# Fitting a nanobody to a bacterial FHA domain-containing protein

This site on a bacterial FHA domain-containing protein is largely helical and mixes acidic side chains with nonpolar ones. A binder has to cover the greasy patches without stranding charges that water would otherwise satisfy. All structures and binding outcomes here are predictions from a modeled interface, not measurements.

Target sequence: MEIIAYVRSVNGVEIEVAAERWAHVVEAHDYMSGNLDMVLETVAEPDFVARGRRGELLAVRLFEKTNISRKHCVVVYREEEKRGFVITAFMTSRADKIRRRGIVWERKN

Starting nanobody: QVQLQESGGGLVQAGGSLRLSCAVSGITVSSAIMYWYRQAPGKQRELVAIIMGKNTKYYADSAKGRFTISRDNTKNTVYLQMDNLKPEDTAVYYCNAGQRRKHYWGQGTQVTVSS

Folding the sequences together gives this model.
């Protein structure tokens, strides 16, 4: 399984982006093609991280300008001991819904 | 300046084959993620195939087993070999490059499959 990118999460964990996972992201959300760097930035420097239902994490970051419009990028990932991996990613206008799921990390201003 | 130019489309009978080419300038195909998409009249654009990394390839279910994506790094060109073509493969085919939050599209090449 080929890893096409690595990024450290806010918890210092190395998060892998596998080629197969990236293909699934783009197949599900075609506007994400070309936005691998956006995914990495979101994991590394989110506005906040929320808890998912099954132990995954959701890193969320606002981008004032994207190939669509002003959007939040959401990256769903999992941390396991010393490494983690990206599950999926997408853009949304409803980051408020994700915020209500329970914040486990938030950037301080 | 980045340019992508598709070629190789045309009219073909069902069961036939075509090889599409995407000539790329301004970026290196081996360092980018390269995509083939298609769009039929009145339908949404859909992913066909991806080539990324060292040589990792991905195919949508509609293409799997019939289409092969490849690249020639010397010619900086990406190909889509399409075999056993069906009328439902009729569409404009686009190559796309994604690198550093920038999106580059070609103009498209028409593929028409008659029964």
């Amino acid at each position: 399984m080929e890893i096409i990118a690595y990024v450290r999460s806010v918890n210092g964990v190395e998060i892998e982006v596998a080629a197969e996972r990236w293909a699934h992201v783009v197949e599900a959300h075609d506007y994400m093609s070309g936005n691998l760097d956006m995914v990495l930035e979101t994991v590394a420097e989110p506005d906040f991280v929320a808890r998912g239902r099954r132990g995954e994490l959701l890193a969320v970051r606002l981008f004032e300008k994207t190939n669509i419009s002003r959007k939040h990028c959401v990256v769903v990932y999992r941390e396991e001991e010393k490494r983690g991996f990206v599950i999926t990613a997408f853009m949304t206008s409803r980051a408020d819904k994700i915020r209500r799921r329970g914040i486990v990390w938030e950037r301080k201003n | 300046q980045v340019q992508l130019q598709e070629s190789g489309g045309g009219l073909v009978q069902a069961g036939g084959s075509l090889r599409l080419s995407c000539a790329v300038s301004g970026i290196t195909v081996s360092s980018a993620i390269m995509y083939w998409y298609r769009q039929a009249p009145g339908k949404q654009r859909e992913l066909v195939a991806i080539i990324m990394g060292k040589n990792t390839k991905y195919y949508a279910d509609s293409a799997k087993g019939r289409f092969t994506i490849s690249r020639d790094n010397t010619k900086n060109t990406v190909y889509l070999q399409m075999d056993n073509l069906k009328p439902e493969d009729t569409a404009v085919y686009y190559c796309n490059a994604g690198q550093r939050r920038k999106h580059y599209w070609g103009q498209g090449t028409q593929v028409t499959v008659s029964s």

Numbering runs sequentially along each chain, not by an antibody scheme. Every variant mutates the current lead, initially the starting nanobody, and is compared with it.

## 1. Tyr58Thr

Problem: The binder's Tyr58, in CDR2, lies against target Ala23, His24 and Glu27 and hydrogen-bonds to Glu27. What does Tyr58Thr do?

Solution: Predicted binding is far weaker, and no reliable pose emerges. Threonine keeps a hydroxyl but probably cannot span the helix as the ring does.

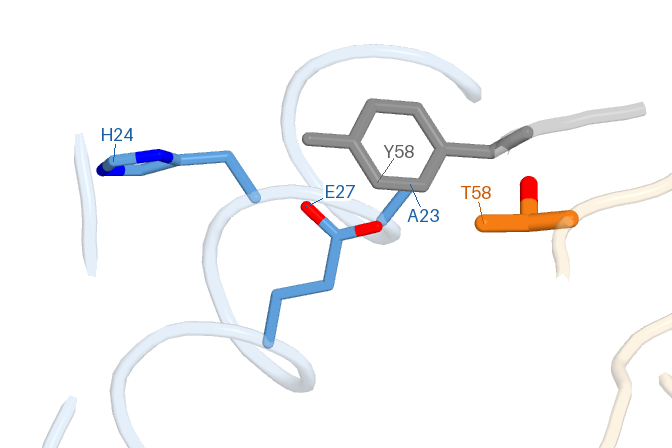
Tyr58Thr beside target Ala23, His24 and Glu27, with the old side chain gray, the new one orange and target residues blue. In every panel, a dashed line is a polar contact in that particular model; only those that persist from model to model count as bonds in the text.

## 2. Ile33Phe and Tyr58Ser

Problem: Ile33Phe enlarges a CDR1 residue touching target Trp22, while Tyr58Ser removes the ring beside Ala23. How does the pair fare?

Solution: It falls far behind in the prediction, with no dependable placement. Losing the ring could suffice, so phenylalanine's effect is unknown.

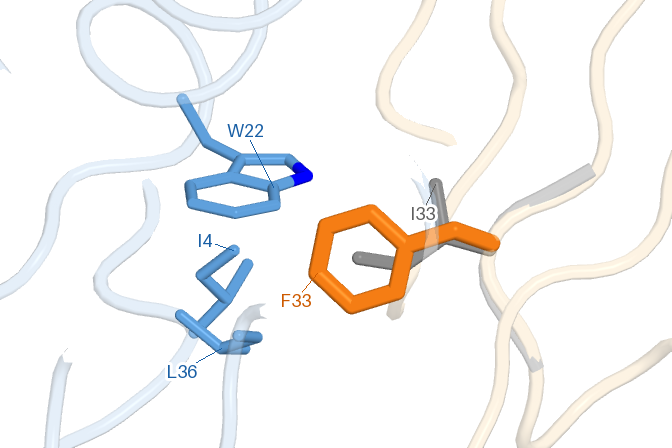
Ile33Phe, overlaid on the lead's pose, near target Ile4, Trp22 and Leu36.

## 3. Tyr58Arg and Gly98Arg

Problem: Tyr58Arg puts a positive charge on target Glu27's partner, and Gly98Arg alters a CDR3 residue grazing Gly34. What follows?

Solution: The variant scores far below the lead, and its pose is uncertain. Charge complementarity may not replace ring packing, or arginine may crowd position 98.

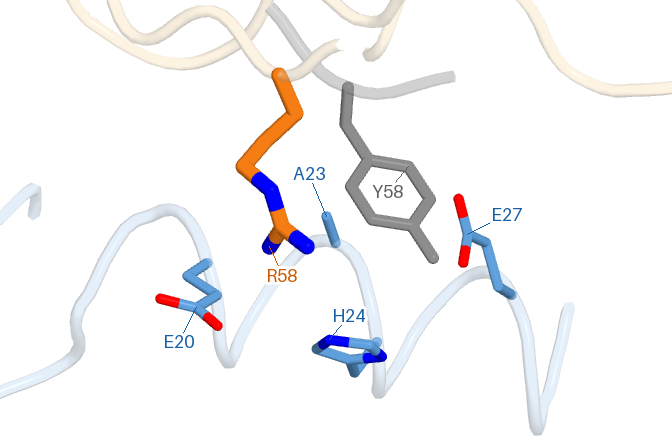
Tyr58Arg with target Glu20, Ala23, His24 and Glu27.

## 4. Arg101Ser

Problem: In CDR3, Arg101 forms a salt bridge with target Glu41, rests on Phe63 and bonds backbone to backbone with Gly34. What about Arg101Ser?

Solution: Predicted binding is reduced. Ser101 hydrogen-bonds to the target's Met38 backbone, and binder Tyr35, Tyr37 and Arg100 gain hydrogen bonds too. These apparently cannot repay the loss of arginine's reach and charge.

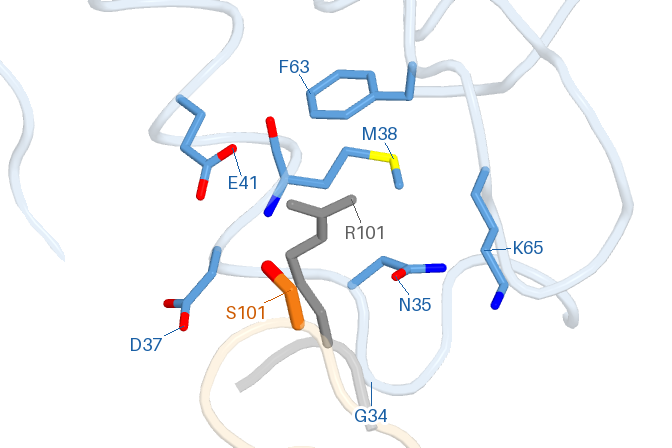
Arg101Ser among target Gly34, Asp37, Met38, Glu41 and Phe63.

## 5. Tyr58Val

Problem: Tyr58Val puts a small hydrophobic group where the ring meets target Ala23, His24 and Glu27. How does it compare?

Solution: It is predicted to diminish binding sharply, leaving no trustworthy pose. Greasiness alone seems insufficient without the ring's broad face.

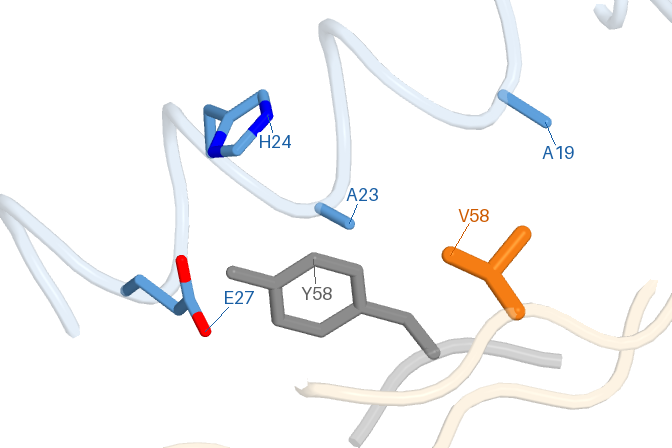
Tyr58Val near target Ala23, His24 and Glu27.

## 6. Thr56His and Gln99Tyr

Problem: In CDR2, Thr56 hydrogen-bonds to target Glu2 and touches Ala19, while CDR3's Gln99 skims Gly34. What do Thr56His and Gln99Tyr bring?

Solution: Predicted binding is much weaker, with no settled pose. Histidine could disrupt the Glu2 bond, though either ring might be responsible.

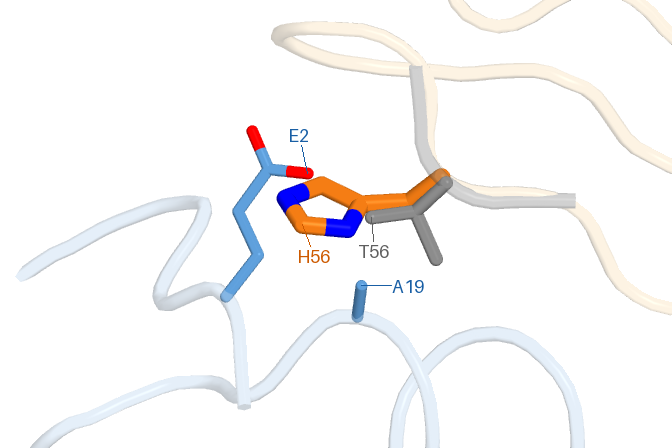
Thr56His, overlaid on the lead's pose, beside target Glu2 and Ala19.

## 7. Met52Leu and Gly98Leu

Problem: Met52Leu changes a CDR2 residue resting on target Ile4 and Ala19, and Gly98Leu adds bulk near Gly34. What is the result?

Solution: The pair scores far below the lead and cannot be placed reliably. The loop may need glycine's small size, but the two effects are inseparable.

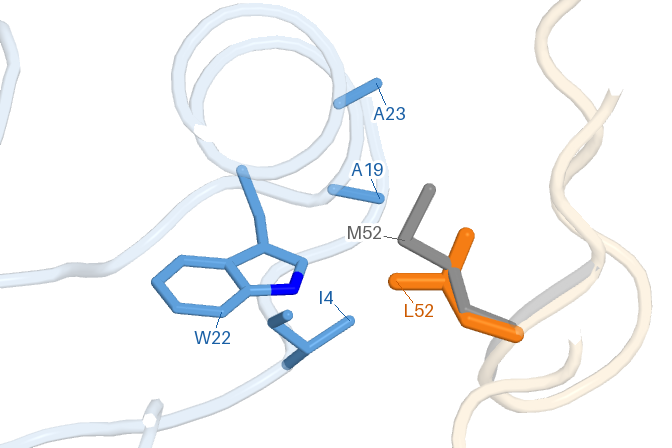
Met52Leu, overlaid on the lead's pose, with target Ile4, Ala19, Trp22 and Ala23.

## 8. Ile50Tyr and Thr56Arg

Problem: In CDR2, Ile50 touches target Ala23 and Thr56 bonds to Glu2. How do Ile50Tyr and Thr56Arg perform?

Solution: They come out far behind in the prediction, without a credible pose. Arginine could in principle pair with Glu2, but two larger side chains may overfill this region.

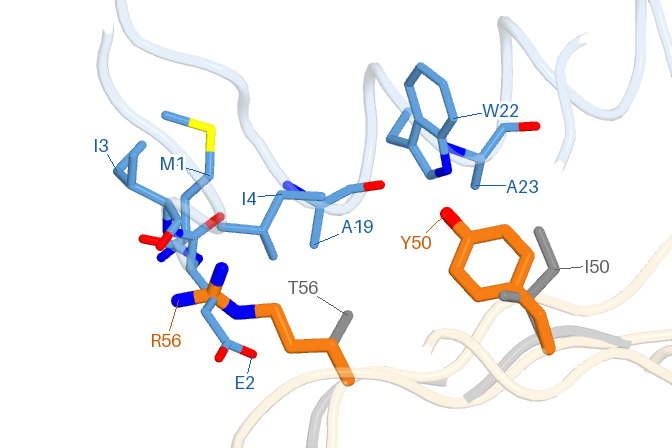
Ile50Tyr and Thr56Arg, overlaid on the lead's pose, near target Glu2, Ala19, Trp22 and Ala23.

## 9. Asn96Ser and Gly98Gln

Problem: Asn96Ser shortens a CDR3 residue that hydrogen-bonds to target Ser33, and Gly98Gln adds a side chain beside Gly34. What happens?

Solution: Predicted binding is greatly reduced, and the pose is unresolved. Serine may fall short of its partner, or glutamine may distort the loop.

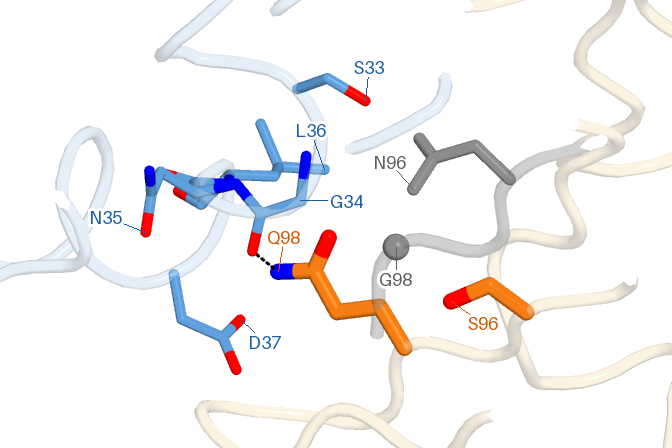
Asn96Ser and Gly98Gln beside target Ser33, Gly34 and Asn35.

## 10. Tyr58Asp and Arg100Leu

Problem: Tyr58Asp replaces the ring on target Ala23, His24 and Glu27, while Arg100Leu alters a CDR3 residue brushing Gly34 and Asp37. Where does this land?

Solution: It scores far below the lead, with no convincing pose. Aspartate likely forfeits packing and repels Glu27; leucine's share is unknown.

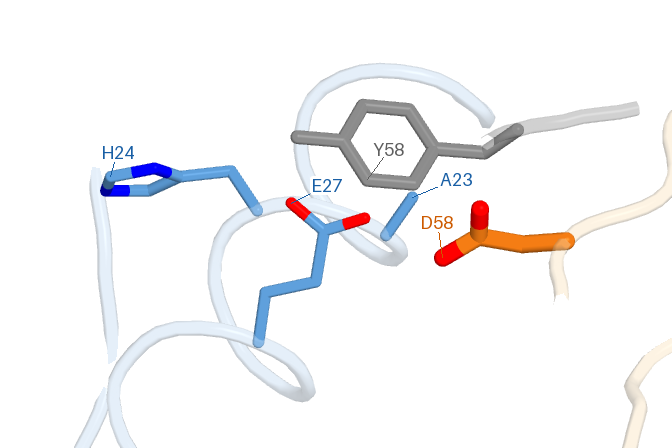
Tyr58Asp facing target Ala23, His24 and Glu27.

## 11. Ile50Met and His103Phe

Problem: Ile50 touches target Ala23, while CDR3's His103 contacts target Ser33 and Asn67 and bonds to the former's backbone. What do Ile50Met and His103Phe do?

Solution: Predicted binding is far stronger, and this becomes the current lead. Met50 reaches target Trp22, and Phe103 lies against Tyr31 and Asn67. In the binder's framework, Tyr37 bonds to the Val26 backbone and Leu47 meets Ala23, though Glu46 approaches the like-charged Glu27. CDR2 loses its earlier Ala19 contacts and one bond to Glu2. Better nonpolar packing may reseat the binder, but neither mutation can be credited alone.

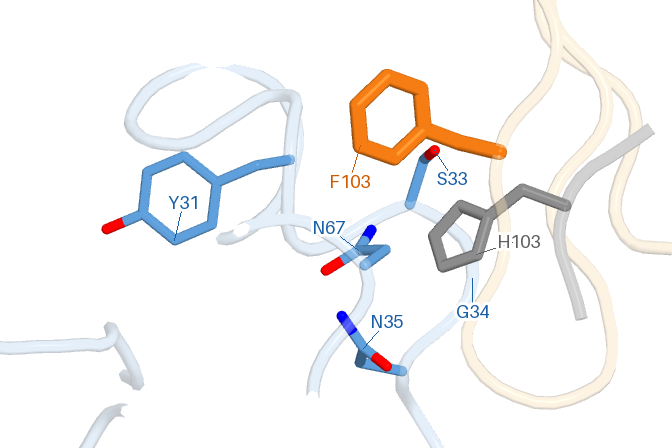
His103Phe with target Tyr31, Ser33 and Asn67.

## 12. Ile33Ser and Gln99Ser

Problem: Ile33Ser shrinks a binder residue touching target Trp22, and Gln99Ser shrinks one grazing Gly34. What is their effect?

Solution: They come out ahead in the prediction and are carried forward. Neither serine makes much contact, but binder Met50 adds Ala19 and Ala23, and Met52 adds Trp22, while Arg101 leaves Phe63. Trimming may let the methionines settle closer.

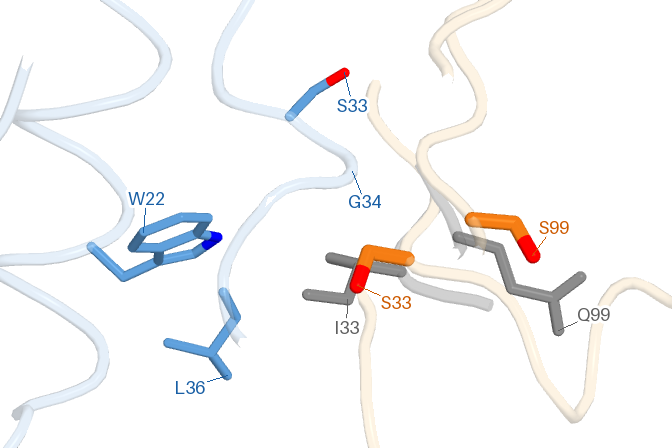
Ile33Ser and Gln99Ser near target Trp22, Ser33, Gly34 and Leu36.

## 13. Phe103Asn

Problem: The binder's Phe103 rests on target Tyr31 and Asn67. How does the smaller, polar side chain of Phe103Asn compare?

Solution: This mutation is predicted to boost binding and joins the current lead. Asn103 hydrogen-bonds to Asn67, and binder Arg101 gains contact with Met38. A matched polar partner seems to suit this spot better than a ring.

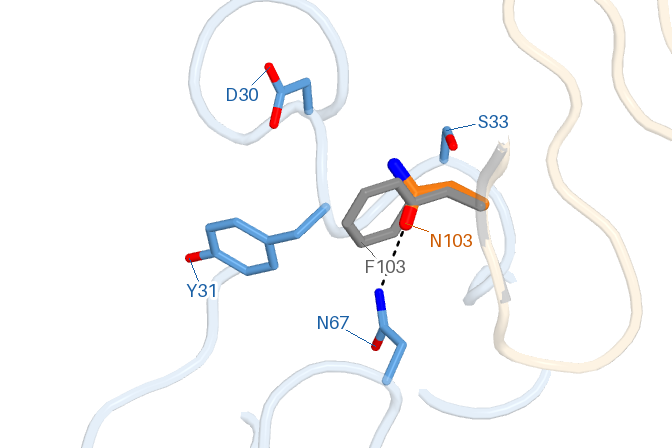
Phe103Asn with target Asp30, Tyr31, Ser33 and Asn67.

## 14. Tyr35Ser

Problem: CDR1's Tyr35 hydrogen-bonds to target Trp22 and the backbone of target Ser33, and covers Val26 and Ser33. What does Tyr35Ser change?

Solution: Predicted binding is much weaker. Ser35 makes no lasting contact, and binder Tyr37 loses its Val26 bond, although Met50 moves onto Val26 and CDR2 regains some earlier contacts. The ring probably both fills space and positions the hydroxyl.

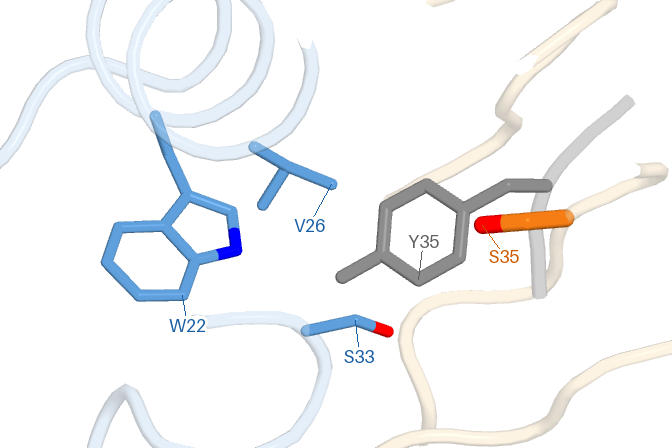
Tyr35Ser facing target Trp22, Val26 and Ser33.

## 15. Gly98Gln and Lys102Thr

Problem: In CDR3, Gly98 skims target Ser33 and Gly34, and Lys102 skims Gly34 and Asn67. How do Gly98Gln and Lys102Thr fare?

Solution: They score far below the lead, with no reliable pose. Such light contacts explain little. Every Gly98 replacement so far accompanies a steep predicted loss, suggesting a role in loop shape, but none is tested alone.

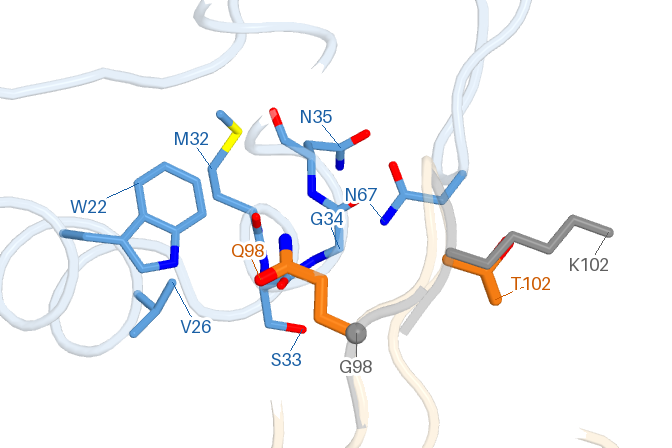
Gly98Gln and Lys102Thr, overlaid on the lead's pose, near target Ser33, Gly34 and Asn67.

## 16. Ser99Asn and Arg101Lys

Problem: Ser99 grazes target Gly34, while Arg101 bonds to its backbone, touches Met38 and forms salt bridges with Asp37 and Glu41. What follows from Ser99Asn and Arg101Lys?

Solution: Predicted binding drops steeply. Lys101 only brushes Thr66 and Asn67, Asn99 makes glancing contacts, and Asn103 gains a bond to target Ser33. Arginine's broad guanidinium may bridge both acids as lysine cannot, though Ser99Asn could contribute.

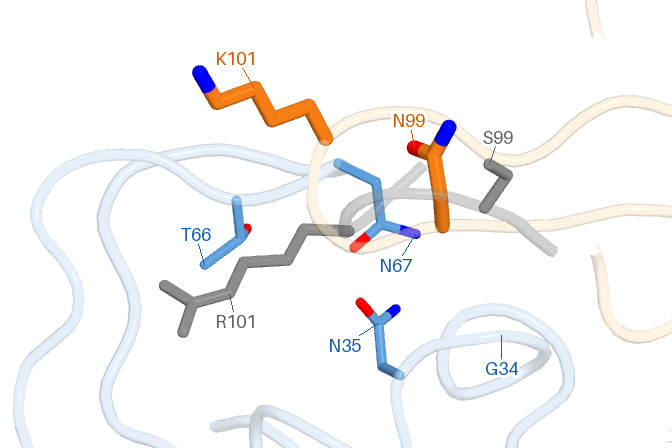
Ser99Asn and Arg101Lys, with the lead overlaid on the new pose, near target Gly34, Thr66 and Asn67.

## 17. Ser33Ile and Met52Ile

Problem: Binder Ser33 lightly touches the target's own Ser33, and Met52 lies on Ile4 and Trp22. What do Ser33Ile and Met52Ile do?

Solution: Predicted binding is essentially unchanged, so the lead stays. Ile33 meets target Leu36, while Ile52 keeps Ile4 but loses Trp22. One nonpolar contact may offset the other.

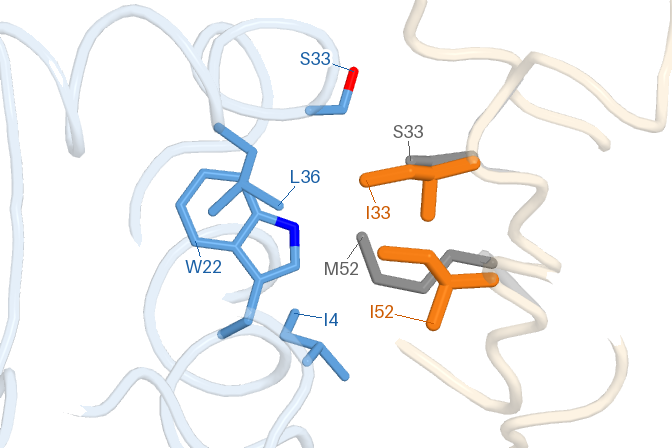
Ser33Ile and Met52Ile with target Ile4, Trp22, Ser33 and Leu36.

## 18. Tyr58Phe

Problem: In the current lead, Tyr58 rests on target Glu20 and Ala23. What happens when Tyr58Phe removes its hydroxyl?

Solution: The prediction is about level, and tyrosine is retained. Phe58 keeps both contacts, suggesting that the ring does the work in this pose.

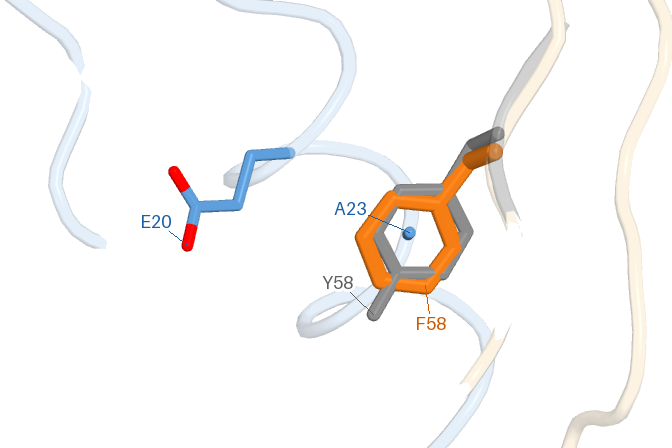
Tyr58Phe against target Glu20 and Ala23.

## 19. Arg100Thr

Problem: The binder's Arg100 only grazes target Gly34. How does Arg100Thr compare?

Solution: Predicted binding holds steady, and the mutation is not kept. Threonine grazes Gly34 too, so a charge without a close partner seems to add little.

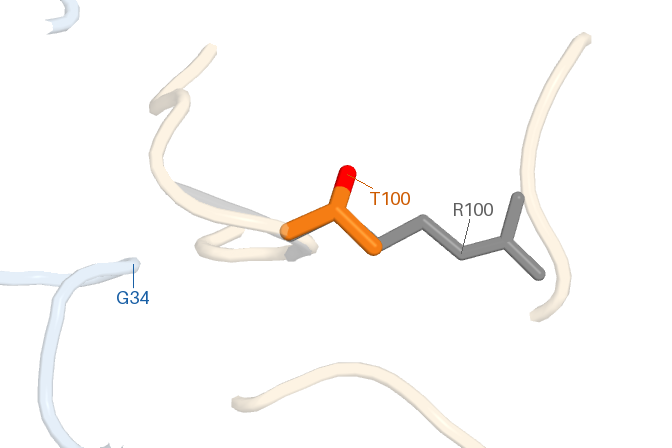
Arg100Thr beside target Gly34.

## What this target wants from a binder

The best design is variant 13, carrying Ile33Ser, Ile50Met, Gln99Ser and His103Asn. Its modeled interface is confident, and its predicted binding is far stronger than the starting nanobody's.

Final sequence: QVQLQESGGGLVQAGGSLRLSCAVSGITVSSASMYWYRQAPGKQRELVAMIMGKNTKYYADSAKGRFTISRDNTKNTVYLQMDNLKPEDTAVYYCNAGSRRKNYWGQGTQVTVSS

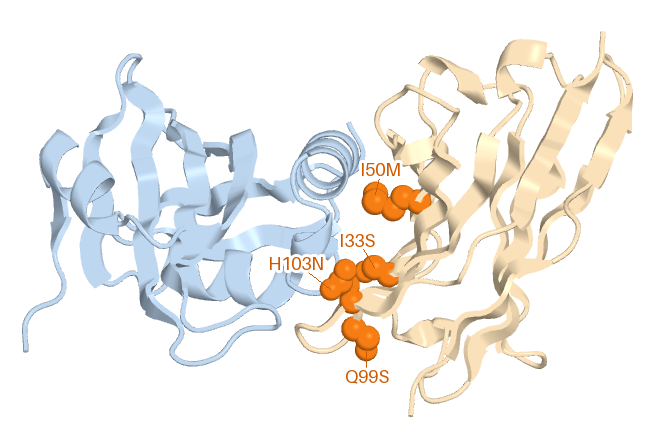
The final complex, with the target pale blue, the binder pale orange and side chains that differ from the start as orange spheres.

The predictions favor aromatic rings against the target's helical face: binder Tyr35 at Trp22 and Val26, and tyrosine or phenylalanine at 58 over Glu20 and Ala23. Between them, flexible Met50 covers Ala19, Trp22 and Ala23, while a nonpolar residue at 52 meets Ile4.

They also favor well-placed polar partners, especially binder Arg101 for target Asp37 and Glu41, and Asn103 for Asn67. The best design keeps Thr56 bonded to Glu2, Asn96 to target Ser33 and framework Arg45 paired with Asp30, though none is tested alone. Serines at binder positions 33 and 99 help as a pair, and position 100 tolerates threonine.

The modeled results argue against dropping the ring at 35 or 58, or replacing Arg101. With less certainty, since the mutations come in pairs, they also discourage replacing Gly98 or adding bulk at 56.